The target is the siderophore-interacting protein C-terminal domain-containing protein from Zavarzinia compransoris.

Target sequence: MDVIGPGGGGFTPAAFCLFLGDDAALPAIGRCLEALPAVSRALALIEVDGPEDEQGFATTAAVEIRWLYRRGAAPGTTGLLFDALRAVEFPPGEADIQVWAGLEYEAFRRIRHYLRETRGVPKGRQLVVSYWRRGAEQKSLAAAAVNLGRRLFGG

Starting minibinder sequence: GEEEARELLRRMGLSEDDVDDLVALEKQVNASGSEEEALRALKEFYREARKKPGSEESFMAFFAAVYRAASPEERRKLLRTYRRIMQ

This is the structural model for those sequences.
Amino acid sequence: MDVIGPGGGGFTPAAFCLFLGDDAALPAIGRCLEALPAVSRALALIEVDGPEDEQGFATTAAVEIRWLYRRGAAPGTTGLLFDALRAVEFPPGEADIQVWAGLEYEAFRRIRHYLRETRGVPKGRQLVVSYWRRGAEQKSLAAAAVNLGRRLFGG
Amino acid sequence: GEEEARELLRRMGLSEDDVDDLVALEKQVNASGSEEEALRALKEFYREARKKPGSEESFMAFFAAVYRAASPEERRKLLRTYRRIMQ
Repeated sequence: MDVIGPGGGGFTPAAFCLFLGDDAALPAIGRCLEALPAVSRALALIEVDGPEDEQGFATTAAVEIRWLYRRGAAPGTTGLLFDALRAVEFPPGEADIQVWAGLEYEAFRRIRHYLRETRGVPKGRQLVVSYWRRGAEQKSLAAAAVNLGRRLFGG
Repeated sequence: GEEEARELLRRMGLSEDDVDDLVALEKQVNASGSEEEALRALKEFYREARKKPGSEESFMAFFAAVYRAASPEERRKLLRTYRRIMQ
């Protein structure tokens, strides 16, 4: 069994799958959702700027998506994902849950702690990663990446 | 330059093979004569990345870095192009 990160190509199926992330994690969440078997049930909590950023996913699984809108707030400055997570009703029998999250660094710390310490989700049943950090100097990290992105979207 | 970009990709945790592949992809896209040619290169890159252990995760981390550095307008274009290269 191959449990892997954001790409979704080995994501361990569970009866209940929970996904969390902002729009930077949308591709990874989408790959996971589209790879789910039809028998899985999934909830995805996704933070975006506004309704215009919603997208559909091609999946046969029973998926609920809760879109969370920043409404002008800057990325990395809200509590939207954490507040939505606190409202989730986890199914009984915690062993049949899988959590995947791709988050801003501070949200990552807070959500990982909450899942482990408050919800008791075992380490082997969750993959919670930090994709970016607000306020970090990322100019050099983005140089090659931005060049590639600008060339792709210049036309 | 190129060596600075390679160092940054290494700090993101990408393997030397993934770094080489991304640098080569950038050069191929730069040399492309059309959007269609660039899109074809991106589709092939992604297909090959899916074949290697860990490379799809590297691509997603790279995408997230590009996405967060982009302007709001560029972000919408990035997501549209991403959907096109996925299938």

All structures here were predicted, and every statement about binding rests on a computed assessment of those structures rather than on measurement.

## Mutant 1: F63R

The starting design served as the first template. In its fourth helix, Phe63 rested against the target's Pro27, and F63R exchanged that aromatic ring for a long, positively charged side chain.

Predicted binding was greatly reduced, and the substitution was dropped. The mutant could not be placed reliably on the target, so its contacts were unknown. A proline ring offers a nonpolar surface that suits phenylalanine, and arginine probably brought a charge where little could compensate for it.

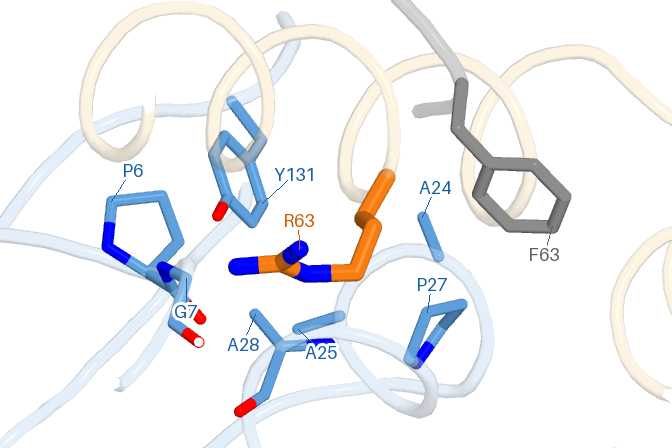
F63R laid onto the template's pose near target Pro27, Ala24 and Ala28, with the old side chain gray, the new one orange and target residues blue. Here and below, any dashes link polar atoms that lie close in one sampled model; some don't hold up in repeat predictions, and the text doesn't count them.

## Mutant 2: N30Q

Binder Asn30, in the second helix, lay against the target's Arg151. N30Q kept the amide group and lengthened the side chain by one carbon.

This mutant was expected to be a much weaker binder, and the template stayed as it was. No dependable model of the complex emerged, leaving no contacts to explain why so conservative a change cost so much in this design.

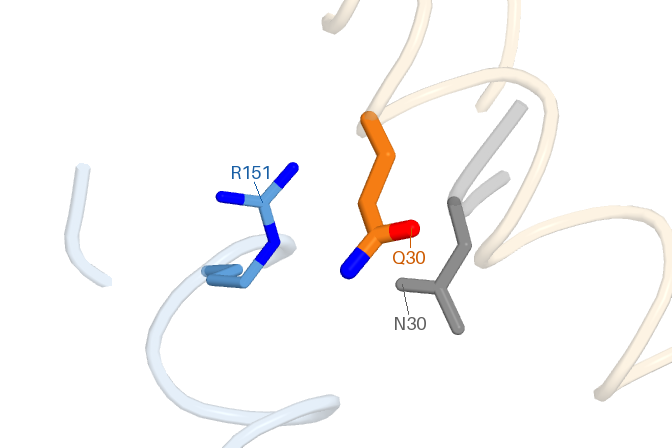
N30Q beside target Arg151.

## Mutant 3: T81P

T81P put proline into the binder's fifth helix, where Thr81 touched the target's Phe153.

Predicted binding fell sharply, and threonine was retained. The mutant's position on the target was uncertain. Proline lacks the backbone NH needed for helical hydrogen bonding, so it may have distorted a helix that supplied several interface residues.

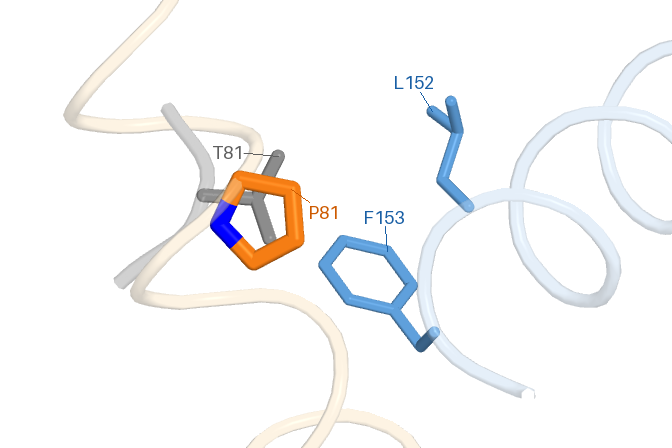
T81P laid onto the template's pose beside target Leu152 and Phe153.

## Mutant 4: L8V and V66A

Both substitutions shortened nonpolar side chains facing the target's C-terminal helix. Binder Leu8, in the first helix, contacted target Leu141, while binder Val66, in the fourth, sat against target Ala145 and Gly149.

The pair was expected to give a weaker binder and was not kept. Again the prediction settled on no trustworthy arrangement. Smaller side chains could have left gaps against the target or loosened the binder's own core, but neither substitution could be blamed individually.

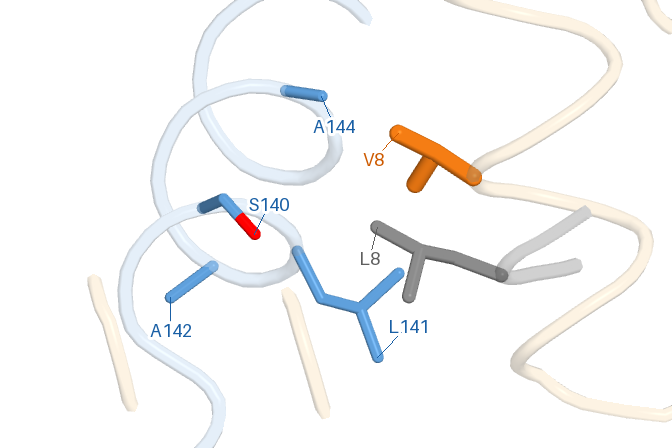
L8V near target Ser140, Leu141, Ala142 and Ala144.

## Mutant 5: T81L

T81L replaced binder Thr81, the small polar neighbor of target Phe153, with a larger hydrocarbon side chain.

Predicted binding was improved, and this mutant became the template. Leu81 kept the contact with Phe153. Nearby, binder Tyr82 gained contact with target Leu26 and a hydrogen bond to target Gln55, and binder Met86 reached target Pro27 as binder Leu79 left it. Leucine probably made a better partner for the aromatic ring and, unlike proline, fits comfortably in a helix.

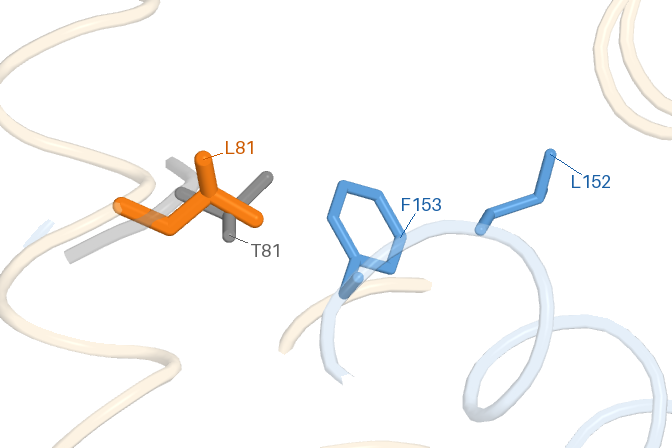
T81L beside target Leu152 and Phe153.

## Mutant 6: K77R and Y82M

Both positions lay in the binder's fifth helix. Lys77 only grazed target Gly154, whereas Tyr82 touched target Leu26, Pro27 and Gln55 and was hydrogen-bonded to the last of these.

Together, the substitutions improved predicted binding, and both entered the template. Arg77 brushed target Phe153 and Gly155, and Met82 retained only the Pro27 contact. Binder Leu79 regained Pro27, while binder Asn30 lost a hydrogen bond to target Arg151. Flexible methionine may have let the helix settle better around Pro27 despite the lost hydrogen bonds, although the two substitutions were not tested separately.

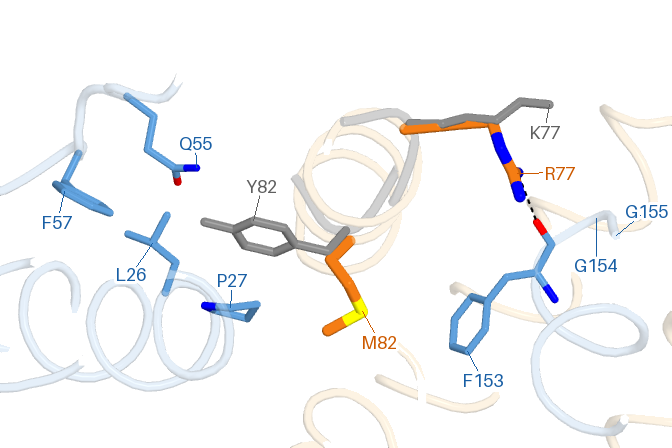
Y82M and K77R with target Leu26, Pro27, Gln55, Phe153, Gly154 and Gly155.

## Mutant 7: M60F

Met60, in the binder's fourth helix, lay across the target's Pro6, Pro27 and Ala28. M60F introduced a rigid aromatic ring there.

The result was expected to be a stronger binder, so it became the new template. Phe60 preserved those contacts and also reached target Arg31. A flat ring plausibly covered the prolines more fully and offered a surface for the arginine to lie against.

The binder also shifted. Its Val29 and Ser32 formed backbone hydrogen bonds with target Arg151, its Leu8 traded target Ala144 for Gln138, and its Glu26 left target Leu148 and Arg151. Some of the benefit may therefore have arisen far from the new ring.

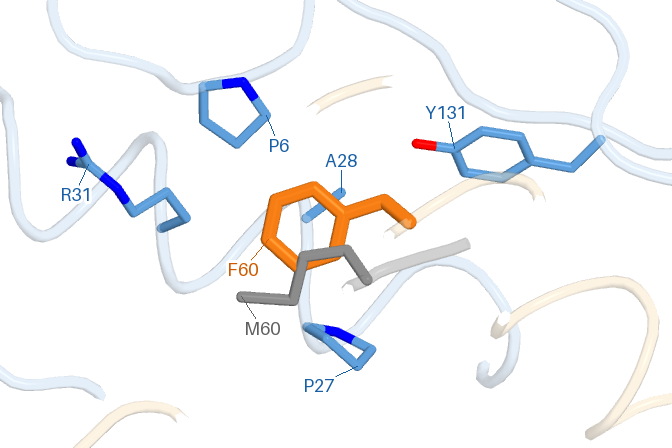
M60F among target Pro6, Pro27, Ala28, Arg31 and Tyr131.

## Mutant 8: R50D

Arg50, in the binder's third helix, sat close to another positive charge, the target's Arg31. R50D reversed the charge on the binder's side.

Predicted binding was reduced, and Arg50 stayed. Asp50 did form a salt bridge with Arg31, but the binder moved. It lost the backbone hydrogen bonds from Val29 and Ser32 to target Arg151, along with the contact between its Glu35 and target Leu152. The gains, including a salt bridge from binder Glu26 to Arg151, apparently did not compensate. An attractive local pairing need not improve the interface as a whole.

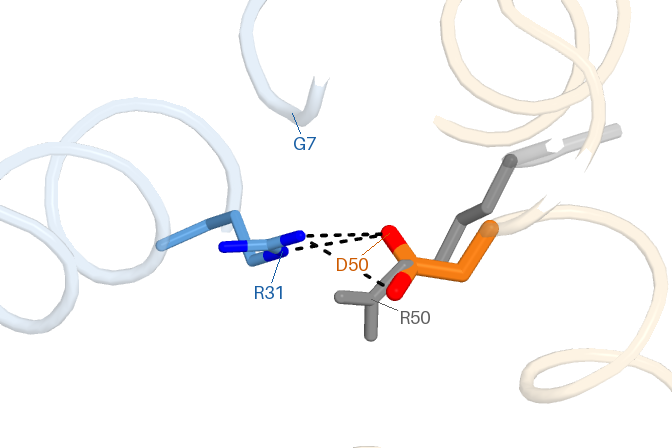
R50D near target Gly7 and Arg31.

## Mutant 9: K43R

K43R swapped one positive side chain for another in the binder's third helix, where Lys43 had no consistent contact with the target.

Predicted binding was essentially unchanged, and the template was kept. Arg43 found no lasting partner either, as might be expected for a similar residue outside the interface.

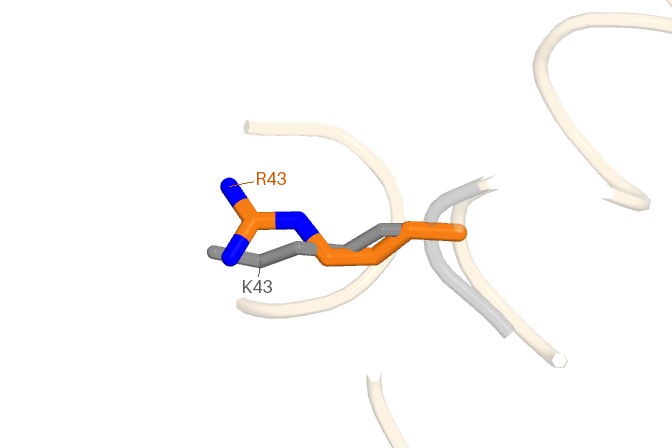
K43R, with no target residue close enough to be drawn.

## Mutant 10: A69G

Binder Ala69, in the fourth helix, nestled against target Leu141 and Ala142. A69G removed its methyl group.

The mutant was expected to bind about as well as the template and was not adopted. Gly69 only skimmed target Val146. In a shifted pose, binder Met12 met target Leu141 and binder Glu26 returned to target Leu148 and Arg151, while the Val29 and Ser32 backbone bonds to Arg151 disappeared. The new contacts may have offset the losses, which suggested that those bonds were not indispensable.

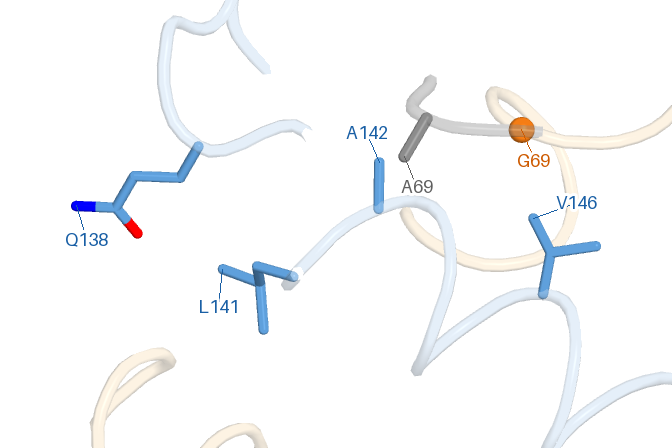
A69G near target Gln138, Leu141, Ala142 and Val146.

## Mutant 11: S32Q

S32Q lengthened a binder loop residue, Ser32, that made a backbone hydrogen bond with target Arg151.

This left predicted binding about the same, so serine remained. Gln32 made the same bond, probably because a backbone interaction depends little on the attached side chain.

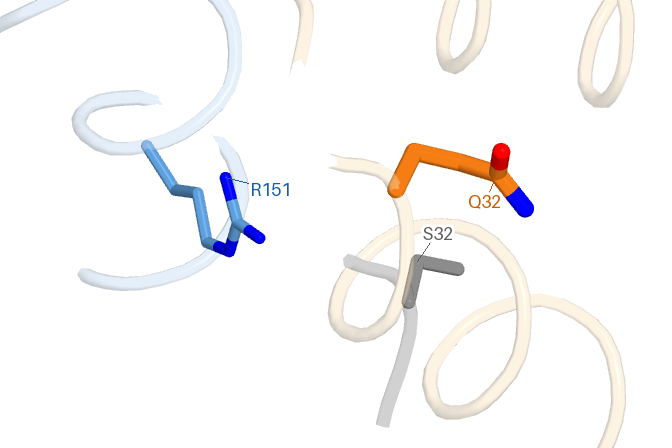
S32Q beside target Arg151.

## Mutant 12: R76L

In the binder's fifth helix, Arg76 formed salt bridges with target Glu52 and Asp53. R76L replaced it with an uncharged residue.

Predicted binding hardly changed, and the template stood. Leu76 made only glancing contact with the acidic pair, while binder Arg83 gained a salt bridge to target Glu34. That new pairing may have compensated, or the original bridges may have contributed little, as is common when charges are exposed to water.

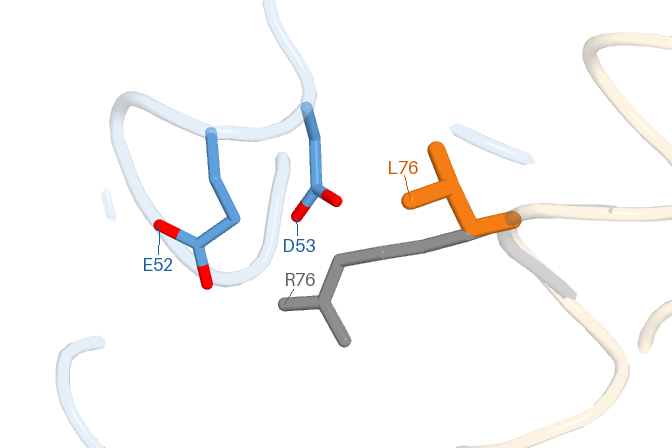
R76L beside target Glu52 and Asp53.

## Mutant 13: A64Q

Ala64, in the binder's fourth helix, sat against target Tyr131. A64Q placed a longer, polar side chain at that spot.

A much weaker binder was predicted, and alanine was retained. Gln64 touched Tyr131 and even hydrogen-bonded to it, but the pose changed. Binder Ala61 lost Tyr131, binder Val66 lost target Leu141, and binder Arg68 lost its salt bridge to target Asp22. Despite some new contacts elsewhere, the extra bulk probably kept this central helix from seating closely.

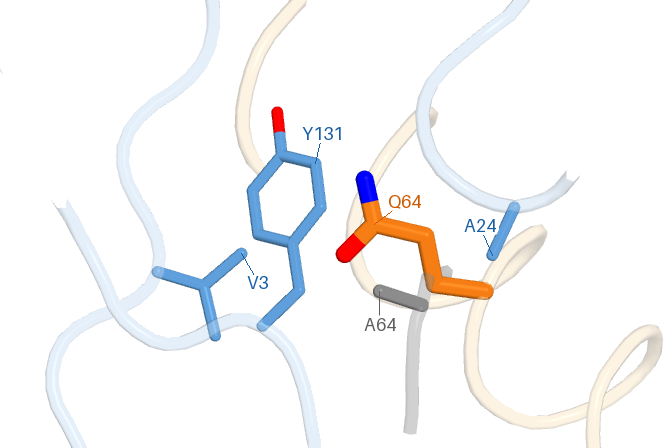
A64Q near target Val3, Ala24 and Tyr131.

## Mutant 14: N30Q and G54E

N30Q was tried again, now in a template where binder Asn30 made a backbone hydrogen bond with target Arg151. It was paired with G54E, at a binder loop glycine with no persistent target contact.

Predicted binding was roughly unchanged, and neither substitution was carried forward. Gln30 only brushed Arg151, and Glu54 stayed clear of the target. The contrast with the second mutant suggested that the cost of N30Q depended on its context. The improved template may have tolerated it better, although a contribution from G54E could not be excluded.

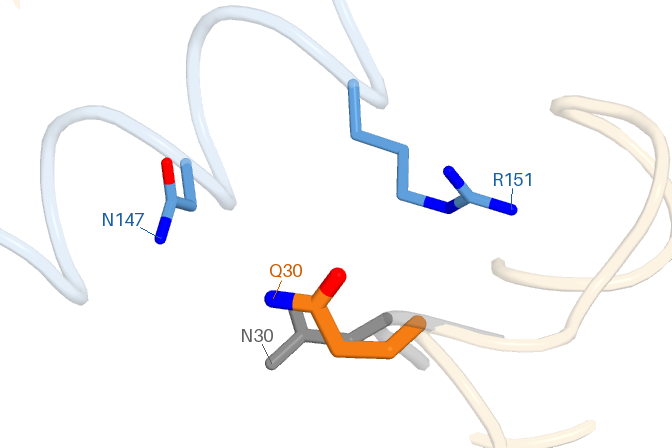
N30Q near target Asn147 and Arg151.

## Mutant 15: R77K and L81V

In the binder's fifth helix, Arg77 now leaned on target Phe153, and Leu81 touched both Leu152 and Phe153. R77K restored the original lysine, while L81V shortened the leucine.

The mutant was expected to bind much like the template, which was kept. Both new residues preserved those contacts, though binder Arg68 lost touch with target Ala24. Valine apparently supplied enough nonpolar surface at position 81, and arginine did not seem essential at 77.

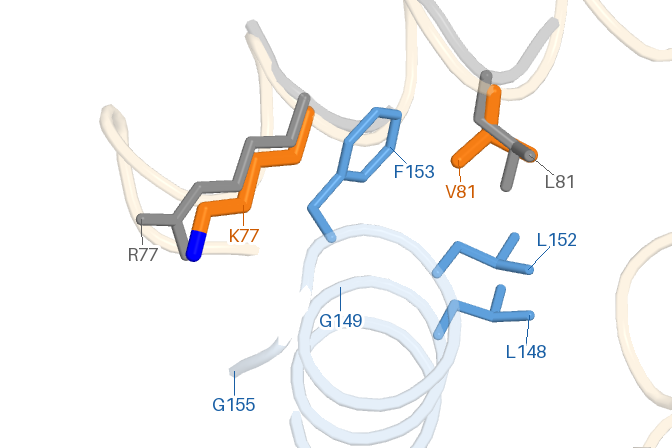
L81V and R77K near target Leu148, Leu152 and Phe153.

## What the predictions favor

The best design overall was the seventh mutant, carrying M60F, K77R, T81L and Y82M. It was expected to be a much stronger binder than the starting design, and its interface was predicted with confidence.

Final sequence: GEEEARELLRRMGLSEDDVDDLVALEKQVNASGSEEEALRALKEFYREARKKPGSEESFFAFFAAVYRAASPEERRRLLRLMRRIMQ

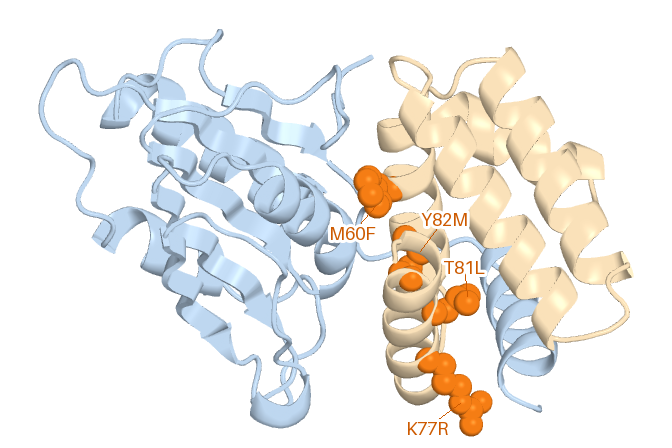
The final complex, with the target pale blue, the binder pale orange and the side chains that differ from the start shown as orange spheres.

The predictions favored nonpolar coverage of two target regions, mainly by the binder's fourth and fifth helices. Around target Pro27, they favored aromatic rings at binder positions 60 and 63, supported by Leu79, Met82 and Met86. Along the target's C-terminal helix, they favored leucine or valine at binder position 81, facing Leu152 and Phe153, and keeping Leu8 and Val66 near Leu141. Between these regions, binder position 64 was best left small against target Tyr131.

Binder Glu56 paired with target Arg31, and binder Tyr67 and Arg68 engaged the acidic patch at target Asp22 and Asp23, but these binder positions were never varied. Positions 32, 43, 69 and 76 tolerated the substitutions tried.

The predictions argued against a positive charge at binder position 63, proline at 81, a bulky polar residue at 64, aspartate at 50, and shortening 8 and 66 together. On this target, they favored preserving the close fit of the helices over adding a hydrogen bond or salt bridge that disturbed it.